The target was a DUF465 domain-containing protein from Alphaproteobacteria, or possibly one domain of it. Its site was a helical surface of mixed charged, polar and hydrophobic side chains, and the binder was an antibody Fv. Every structure and binding effect described here was predicted by computation, and none was measured in a laboratory.

Target sequence: MGLNGIVERLDKYQKRVASGRAEKIKPHHIQKAIEKLTAKEVELVAELAGVTKPSKRLRFEEKISMIQKQVERAKWLAQQI

Starting Fv: VH: EVQLQESGPSLVKPSQTLSLTCSVTGDSITSNSWSWIRKFPGNKLEYMGYILDVGGPFYHPSLKSRISITRDTSKNQYYLQLNSVTTEDTATYYCASTNGEVWGAGTTVTVSS VL: DIVLTQSPATLSVTPGDSVSLSCRASQSVLLNLHWYQQKSHESPRLLIKYASILVSGIPSRFSGSGSGTDFTLSINSVETEDFGMYFCQQTYGLPYTFGGGTKLEIK

Here is the predicted structure of the unmutated complex.
Amino acid sequence: MGLNGIVERLDKYQKRVASGRAEKIKPHHIQKAIEKLTAKEVELVAELAGVTKPSKRLRFEEKISMIQKQVERAKWLAQQI
Amino acid sequence: EVQLQESGPSLVKPSQTLSLTCSVTGDSITSNSWSWIRKFPGNKLEYMGYILDVGGPFYHPSLKSRISITRDTSKNQYYLQLNSVTTEDTATYYCASTNGEVWGAGTTVTVSS
Amino acid sequence: DIVLTQSPATLSVTPGDSVSLSCRASQSVLLNLHWYQQKSHESPRLLIKYASILVSGIPSRFSGSGSGTDFTLSINSVETEDFGMYFCQQTYGLPYTFGGGTKLEIK
């Protein structure tokens, strides 16, 4: 499942929490999302270490920032269930 | 340029509610995640919680029963409320972006009768 | 809670020395370890994110290394403005935690 698929799943879970249906979210699905997002984060950080061009560095940092925001959302969702 | 500024009381009595405001300029509060951190006497830092760019807060478990982090998007501000304070809540309180790149100057709050 | 242990507690050096500050985590935090500098009466300043990524505007004499449980902040040729407190922070596990700090002071 790609990054966009994980984001869409987290969007769906957030809607379930907002509508009072948090009990229908399986905890291991959130944990797997965190694991996949964290793996992608580590991969991008490792690739960034070899980047010297400022514009490319900025694009990588923006991607890492977006991944971290999704990790934080997933952690928040885990706390709701 | 993103700037954060804390405001609120410097002295709060035990058992009262500590209320702080973080004013954000140079960025929309909805485009980032925002945190509250405090520094105790003795230089110990504690991460209190964050509020997501989509609005949902996370709280430190030890504070969960008495903390609230909220925001007002029309004022571009986010807030800390800490209920039932004791002298152990005396600290310098900081607002910051959750990625740690931007911090307010900090506001020292003393809890004393 | 993930405990971050910084050592040494105090490091006394002469300007021009090169130094290393240690941060050890009680469990793996992968690369989610960040370094801050805090001088007296200032807010913390992020130096290094994700163990090794130098923040824009931070002098290149600062560098970071490590992963998992062992992390190092290095300062090549300490300058007088570098004296102050240094904290590590992990953002892998909730709650996020800080280390107890290393004071870098003039010998």

Numbering runs sequentially along each chain. Antibody residues are marked VH or VL, and unmarked residues belong to the target. At the outset, VH CDR-H2 lay against Glu72, Arg73, Trp76 and Gln79, while the VL loops reached Thr38, Glu41, Val42, Val45, Leu48, Ile64 and Lys75. Each variant was built on the best design so far, the template, and compared with it.

The first variant had methionine in place of VH Tyr59 in CDR-H2 and glycine in place of VL Ser56 in CDR-L2. Computed binding stayed about level, and the template was kept. VH Met59 made a backbone hydrogen bond to Gln79, which the tyrosine had only grazed, but VH Pro57 lost its bond to Trp76, perhaps an even exchange. Neither residue at VL 56 held a steady contact.

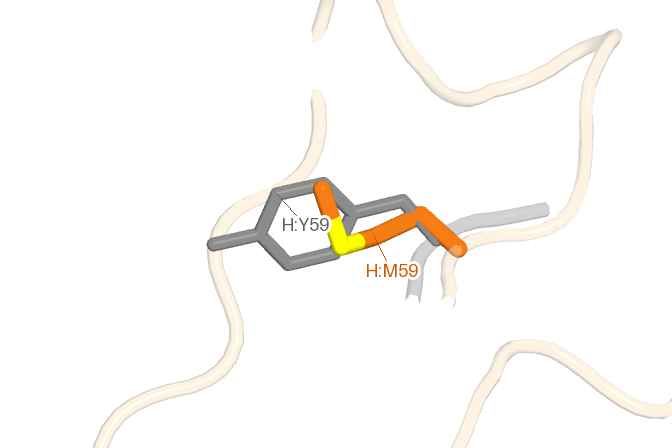
Methionine in place of VH Tyr59, with no target residue near enough to draw; close-ups show old side chains gray, new ones orange and target residues blue. Dashes in these pictures mark polar contacts in a single prediction; the discussion ignores those that don't recur across predictions.

With aspartate in place of VL Tyr92 in CDR-L3, computed binding went down. The tyrosine had packed against Thr38 and made a backbone hydrogen bond to Lys75, whereas aspartate scarcely reached that lysine. CDR-L1 also lost contacts with Glu41, Val42 and Val45, despite gains elsewhere at Lys69 and Glu72. A small charged group was apparently a poor substitute for the ring's broad surface.

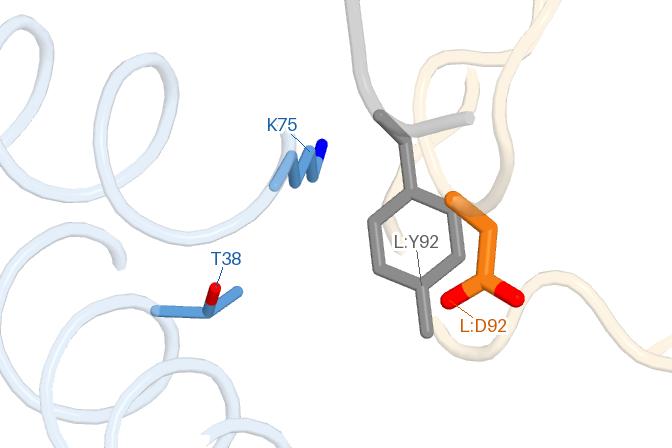
Aspartate in place of VL Tyr92, with Thr38 and Lys75.

Glycine in place of VH Asn32 in CDR-H1 left computed binding essentially unchanged. The asparagine had no steady partner and glycine merely brushed Lys69, so little seemed to be at stake.

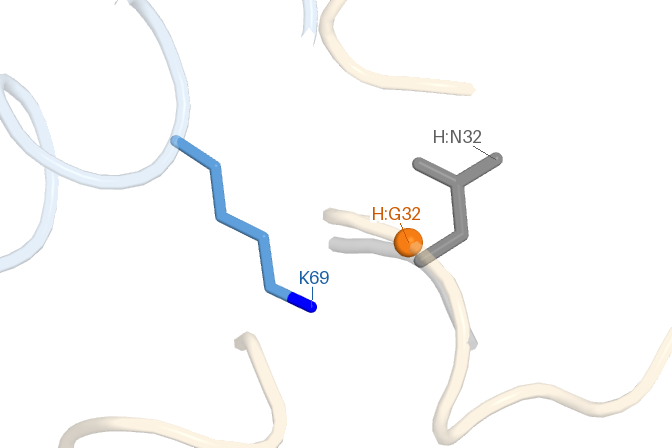
Glycine in place of VH Asn32, with Lys69.

Threonine in place of VL Tyr50 in CDR-L2 made little difference to computed binding. The tyrosine had hydrogen-bonded to Glu41 and packed against Glu41, Val45 and Ile64; threonine bonded to Gln68 instead. VH Val54 gained packing on Gln14, while contacts with Val42, Glu72 and Arg73 were lost elsewhere. The contacts did not explain why so much could be given up so cheaply.

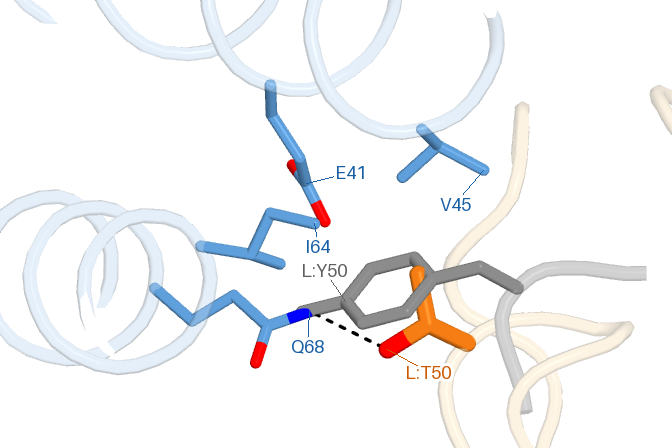
Threonine in place of VL Tyr50, with Glu41, Val45, Ile64 and Gln68.

The next variant combined phenylalanine in place of VH Gly56 in CDR-H2 with phenylalanine in place of VL Tyr96 in CDR-L3. Computed binding fell sharply, and the complex could not be modelled reliably. VH Gly56 had lain lightly against Trp76, and VL Tyr96 near Gln68, Glu72 and Lys75. The added ring may have crowded Trp76, or the lost hydroxyl may have mattered; the pair could not be separated.

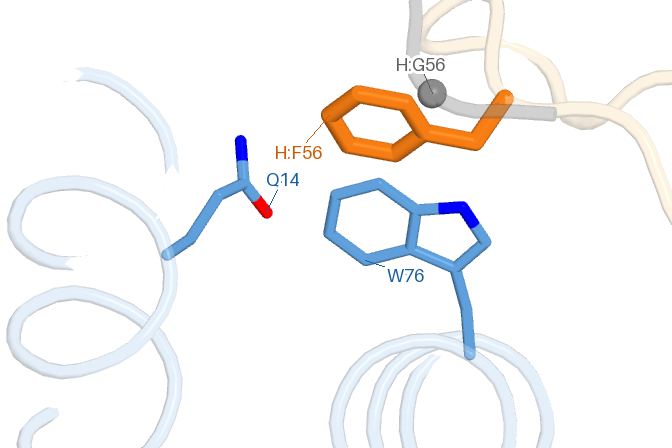
Phenylalanine in place of VH Gly56, with Gln14 and Trp76.

When arginine was put in place of VH Phe58 in CDR-H2, computed binding went down steeply, and no trustworthy arrangement of the complex emerged. The phenylalanine had packed against Gln79. A flexible cation probably suited this spot less than a flat hydrophobic ring, particularly with the positive Arg73 and Lys75 nearby.

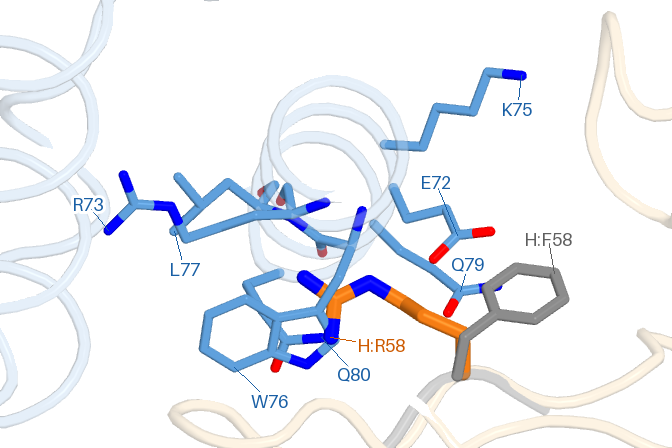
Arginine in place of VH Phe58, laid onto the template's pose, with Glu72, Arg73, Lys75, Trp76 and Gln79.

Computed binding held roughly steady with phenylalanine in place of VL Tyr50. The ring still packed against Glu41, Val45 and Ile64 and added Gln68, but could no longer hydrogen-bond to Glu41. VL Leu31 left Val42, and VL Lys49 came close to the like-charged Arg57. As with threonine, the bond from this position to Glu41 appeared dispensable.

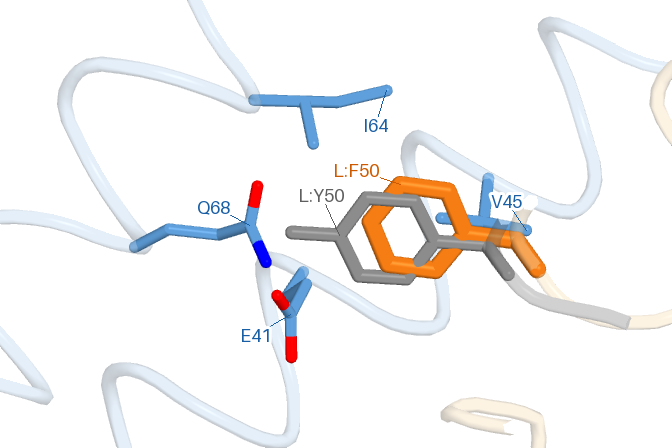
Phenylalanine in place of VL Tyr50, with Glu41, Val45, Ile64 and Gln68.

Asparagine in place of VL Thr91 in CDR-L3 raised computed binding, and this variant became the template. Both residues made the same backbone hydrogen bond to Lys75, so the contacts offered no explanation. Removing threonine's branch near the backbone might have eased the loop's shape.

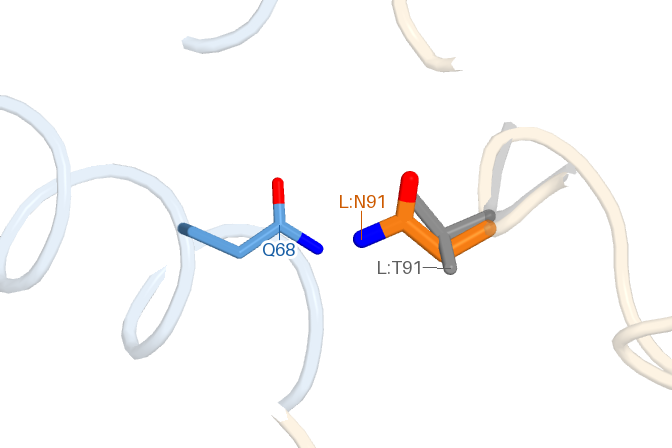
Asparagine in place of VL Thr91, with Gln68.

Tryptophan in place of VH Leu52 and threonine in place of VH Gly55, both in CDR-H2, sent computed binding far down. The leucine had packed against Glu72 and Trp76; tryptophan lay on Lys69, Glu72 and Arg73. Threonine pressed on Arg73 and Trp76, where glycine had only skimmed Gln14 and Trp76. VH Val54 gained a backbone bond to Gln14, but CDR-L1 lost contacts with Glu41, Val42 and Val45. Extra bulk under VH may have levered VL away.

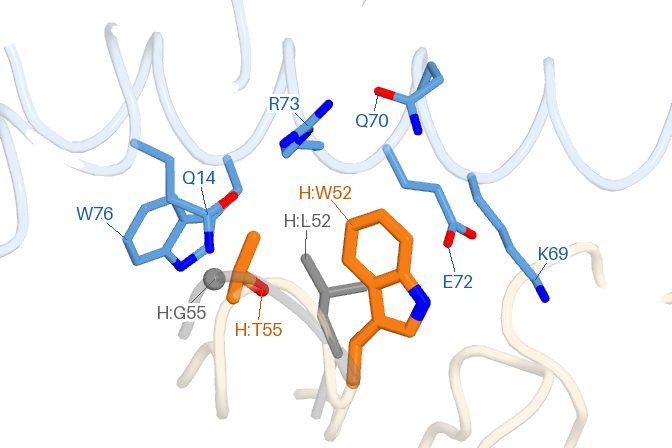
Tryptophan in place of VH Leu52 and threonine in place of VH Gly55, with Gln14, Lys69, Glu72, Arg73 and Trp76.

Aspartate in place of VL Asn32 in CDR-L1, together with leucine in place of VL Gly93 in CDR-L3, lowered computed binding. The hydrogen bond from VL Asn32 to Glu41 gave way to a faint contact with Thr38, and VL Leu93 lacked even glycine's light touch on Lys75. The Fv shifted, gaining VH bonds to Ser65, Gln68 and Lys69 but losing VL packing on Val42 and Val45 and the salt bridge from VL Lys49 to Glu61. Repulsion between the aspartate and Glu41 was plausible, although the leucine could also have contributed.

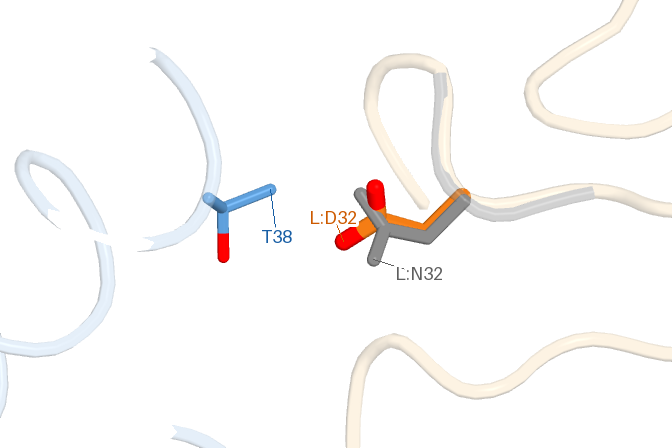
Aspartate in place of VL Asn32, with the template laid onto the new pose and Thr38 drawn.

Leucine in place of VH Val54 in CDR-H2 had no clear effect on computed binding. The longer side chain packed against Gln14, which valine had hardly reached, but hydrophobic contact with this polar residue seemed to be worth little.

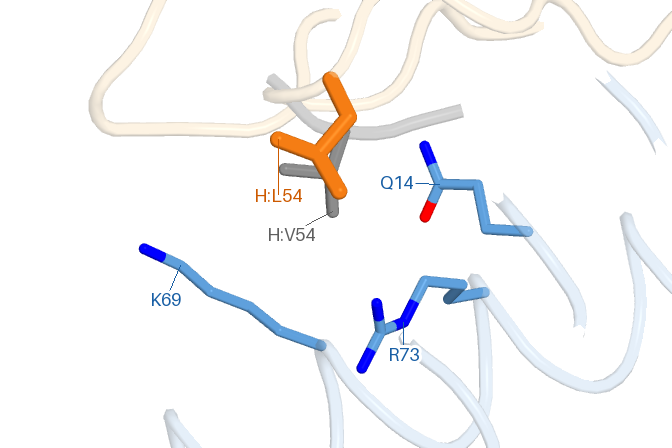
Leucine in place of VH Val54, with Gln14, Lys69 and Arg73.

With isoleucine in place of VH Gly55, computed binding dropped. Isoleucine packed against Gln14, Arg73 and Trp76, and other VH residues gained contacts with Lys69, Glu72 and Trp76, so the contacts alone did not account for the decline. Glycine permits backbone angles that branched residues resist, and loop strain would fit both this result and the earlier one with threonine here.

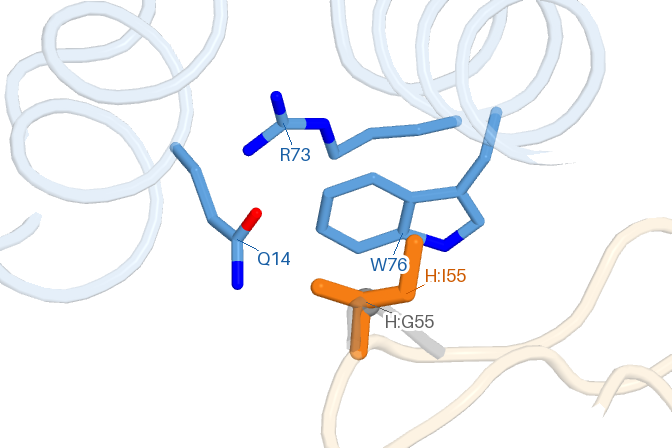
Isoleucine in place of VH Gly55, with Gln14, Arg73 and Trp76.

Another variant carried asparagine in place of VH Thr98 in CDR-H3 and leucine in place of VL Asn32. Computed binding went up, and both substitutions entered the template. VH Asn98 hydrogen-bonded to Glu72, which threonine had only grazed, and VL Leu32 exchanged the bond to Glu41 for packing on Thr38. VH Tyr59 and framework VH Lys64 also engaged Gln79. An amide suits a carboxylate, and leucine suits threonine's methyl group, but neither substitution was tested alone.

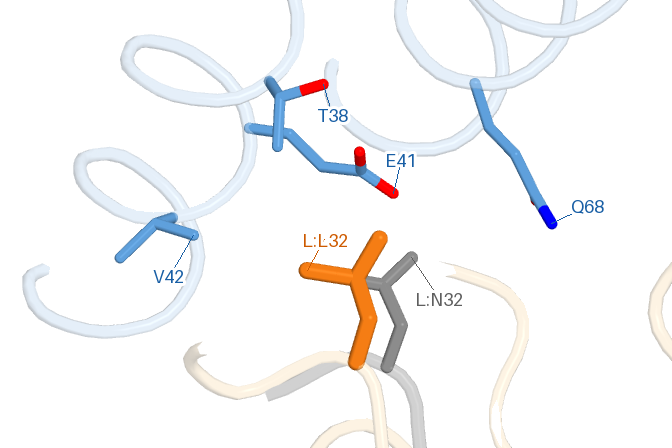
Leucine in place of VL Asn32, with Thr38, Glu41, Val42 and Gln68.

Phenylalanine in place of VL Leu31 in CDR-L1 brought computed binding down. Leucine had covered both Val42 and Val45, while the ring kept only Val42. VH also lost its bond to the Glu72 backbone and its new Gln79 contacts, suggesting that a poorer fit on the valines unsettled the whole Fv.

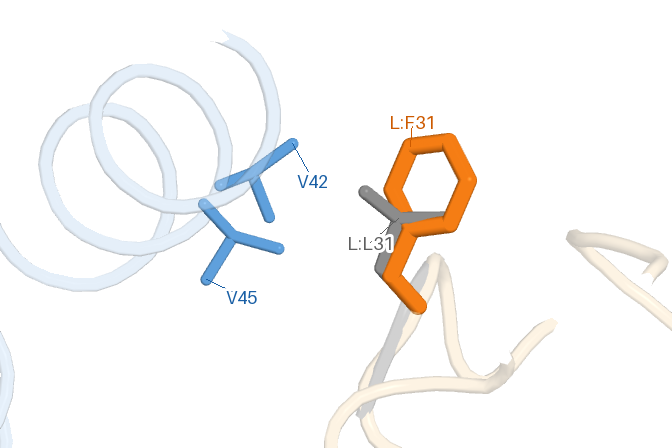
Phenylalanine in place of VL Leu31, with Val42 and Val45.

Glutamate in place of VH Asp53 in CDR-H2, paired with isoleucine in place of VL Leu32, left computed binding about where it was. The longer acid packed against Lys69 and formed a salt bridge that aspartate had not made, while packing at VL 32 moved from Thr38 to Val42. Lost contacts from VH Tyr50 to Glu72, and from VH Tyr59 and VH Lys64 to Gln79, may have offset the bridge.

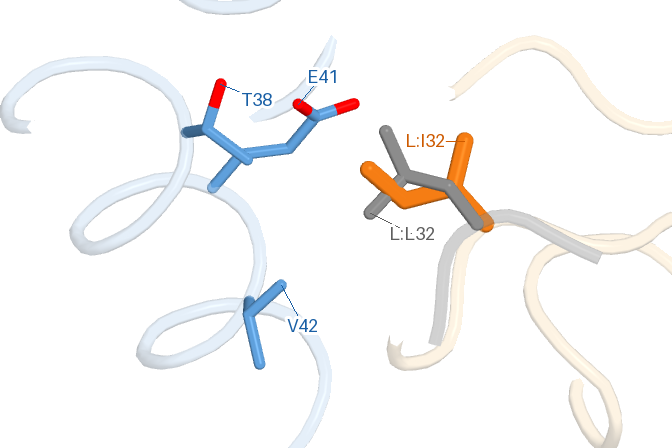
Isoleucine in place of VL Leu32, with Thr38, Glu41 and Val42.

Computed binding rose with isoleucine in place of VL Leu94 in CDR-L3, and the substitution was carried into the template. Both isomers packed against Lys75, and VH Pro57 lost its backbone bond to Trp76, so the contacts did not reveal the cause. Isoleucine may simply have fitted the lysine's aliphatic stem more closely.

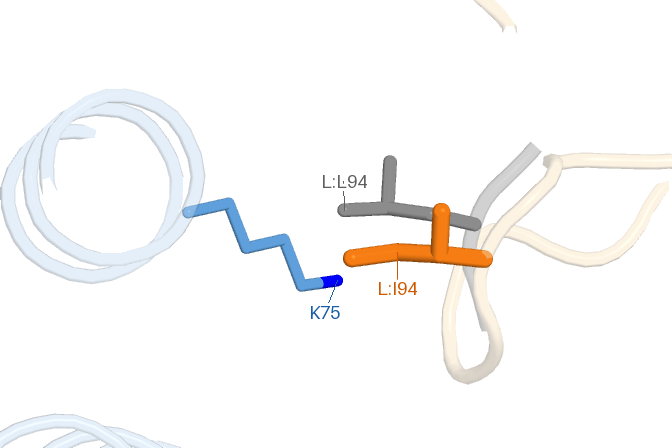
Isoleucine in place of VL Leu94, with Lys75.

With leucine in place of VH Pro57 in CDR-H2 and valine in place of VL Leu32, computed binding went down. VH Leu57, like the proline, only skirted Trp76 and Gln79, and VL Val32 lost the packing on Thr38. VH Tyr50 left Glu72 and VH Leu52 left Arg73, although other residues picked up Arg57, Lys69 and Arg73. Valine's shorter reach, the loss of proline's rigidity, or both could have been responsible.

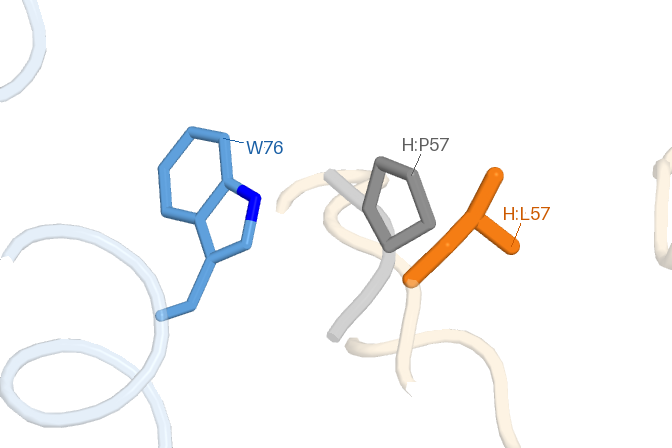
Leucine in place of VH Pro57, with Trp76.

The best design overall carried VH Asn98, VL Leu32, VL Asn91 and VL Ile94. Its computed binding was far above that of the starting Fv, and its interface was predicted with confidence.

Final Fv: VH: EVQLQESGPSLVKPSQTLSLTCSVTGDSITSNSWSWIRKFPGNKLEYMGYILDVGGPFYHPSLKSRISITRDTSKNQYYLQLNSVTTEDTATYYCASNNGEVWGAGTTVTVSS VL: DIVLTQSPATLSVTPGDSVSLSCRASQSVLLLLHWYQQKSHESPRLLIKYASILVSGIPSRFSGSGSGTDFTLSINSVETEDFGMYFCQQNYGIPYTFGGGTKLEIK

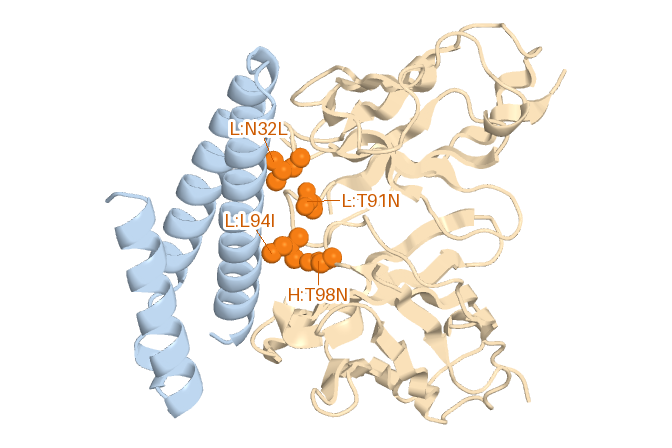
The final complex, with the target pale blue, the Fv pale orange and side chains that differ from the start as orange spheres.

For this target, the predictions favored hydrogen-bond donors around Glu72, supplied by VH Ser33, VH Tyr50 and VH Asn98. They favored hydrophobic cover nearby, with VH Leu52 on Glu72, Arg73 and Trp76 and the ring of VH Phe58 on Lys75, Trp76 and Gln79. Lys75 was held by backbone bonds from VL Asn91 and VL Tyr92 and by packing from VL Ile94 and VL Tyr96. Leucines at VL 30 to 32 suited the patch of Thr38, Val42 and Val45, whereas VL 50, VH 32 and VH 54 tolerated change.

The predictions argued against replacing the rings at VH 58 and VL 92 with charged residues, placing a ring at VL 31, or giving VH 55 a branched side chain. Paired substitutions cast less certain doubt on bulk at VH 52, VH 56 and VL 93, on leucine at VH 57, and on aspartate or valine at VL 32. Added local contacts tended to bring no predicted benefit when the other chain lost its hold.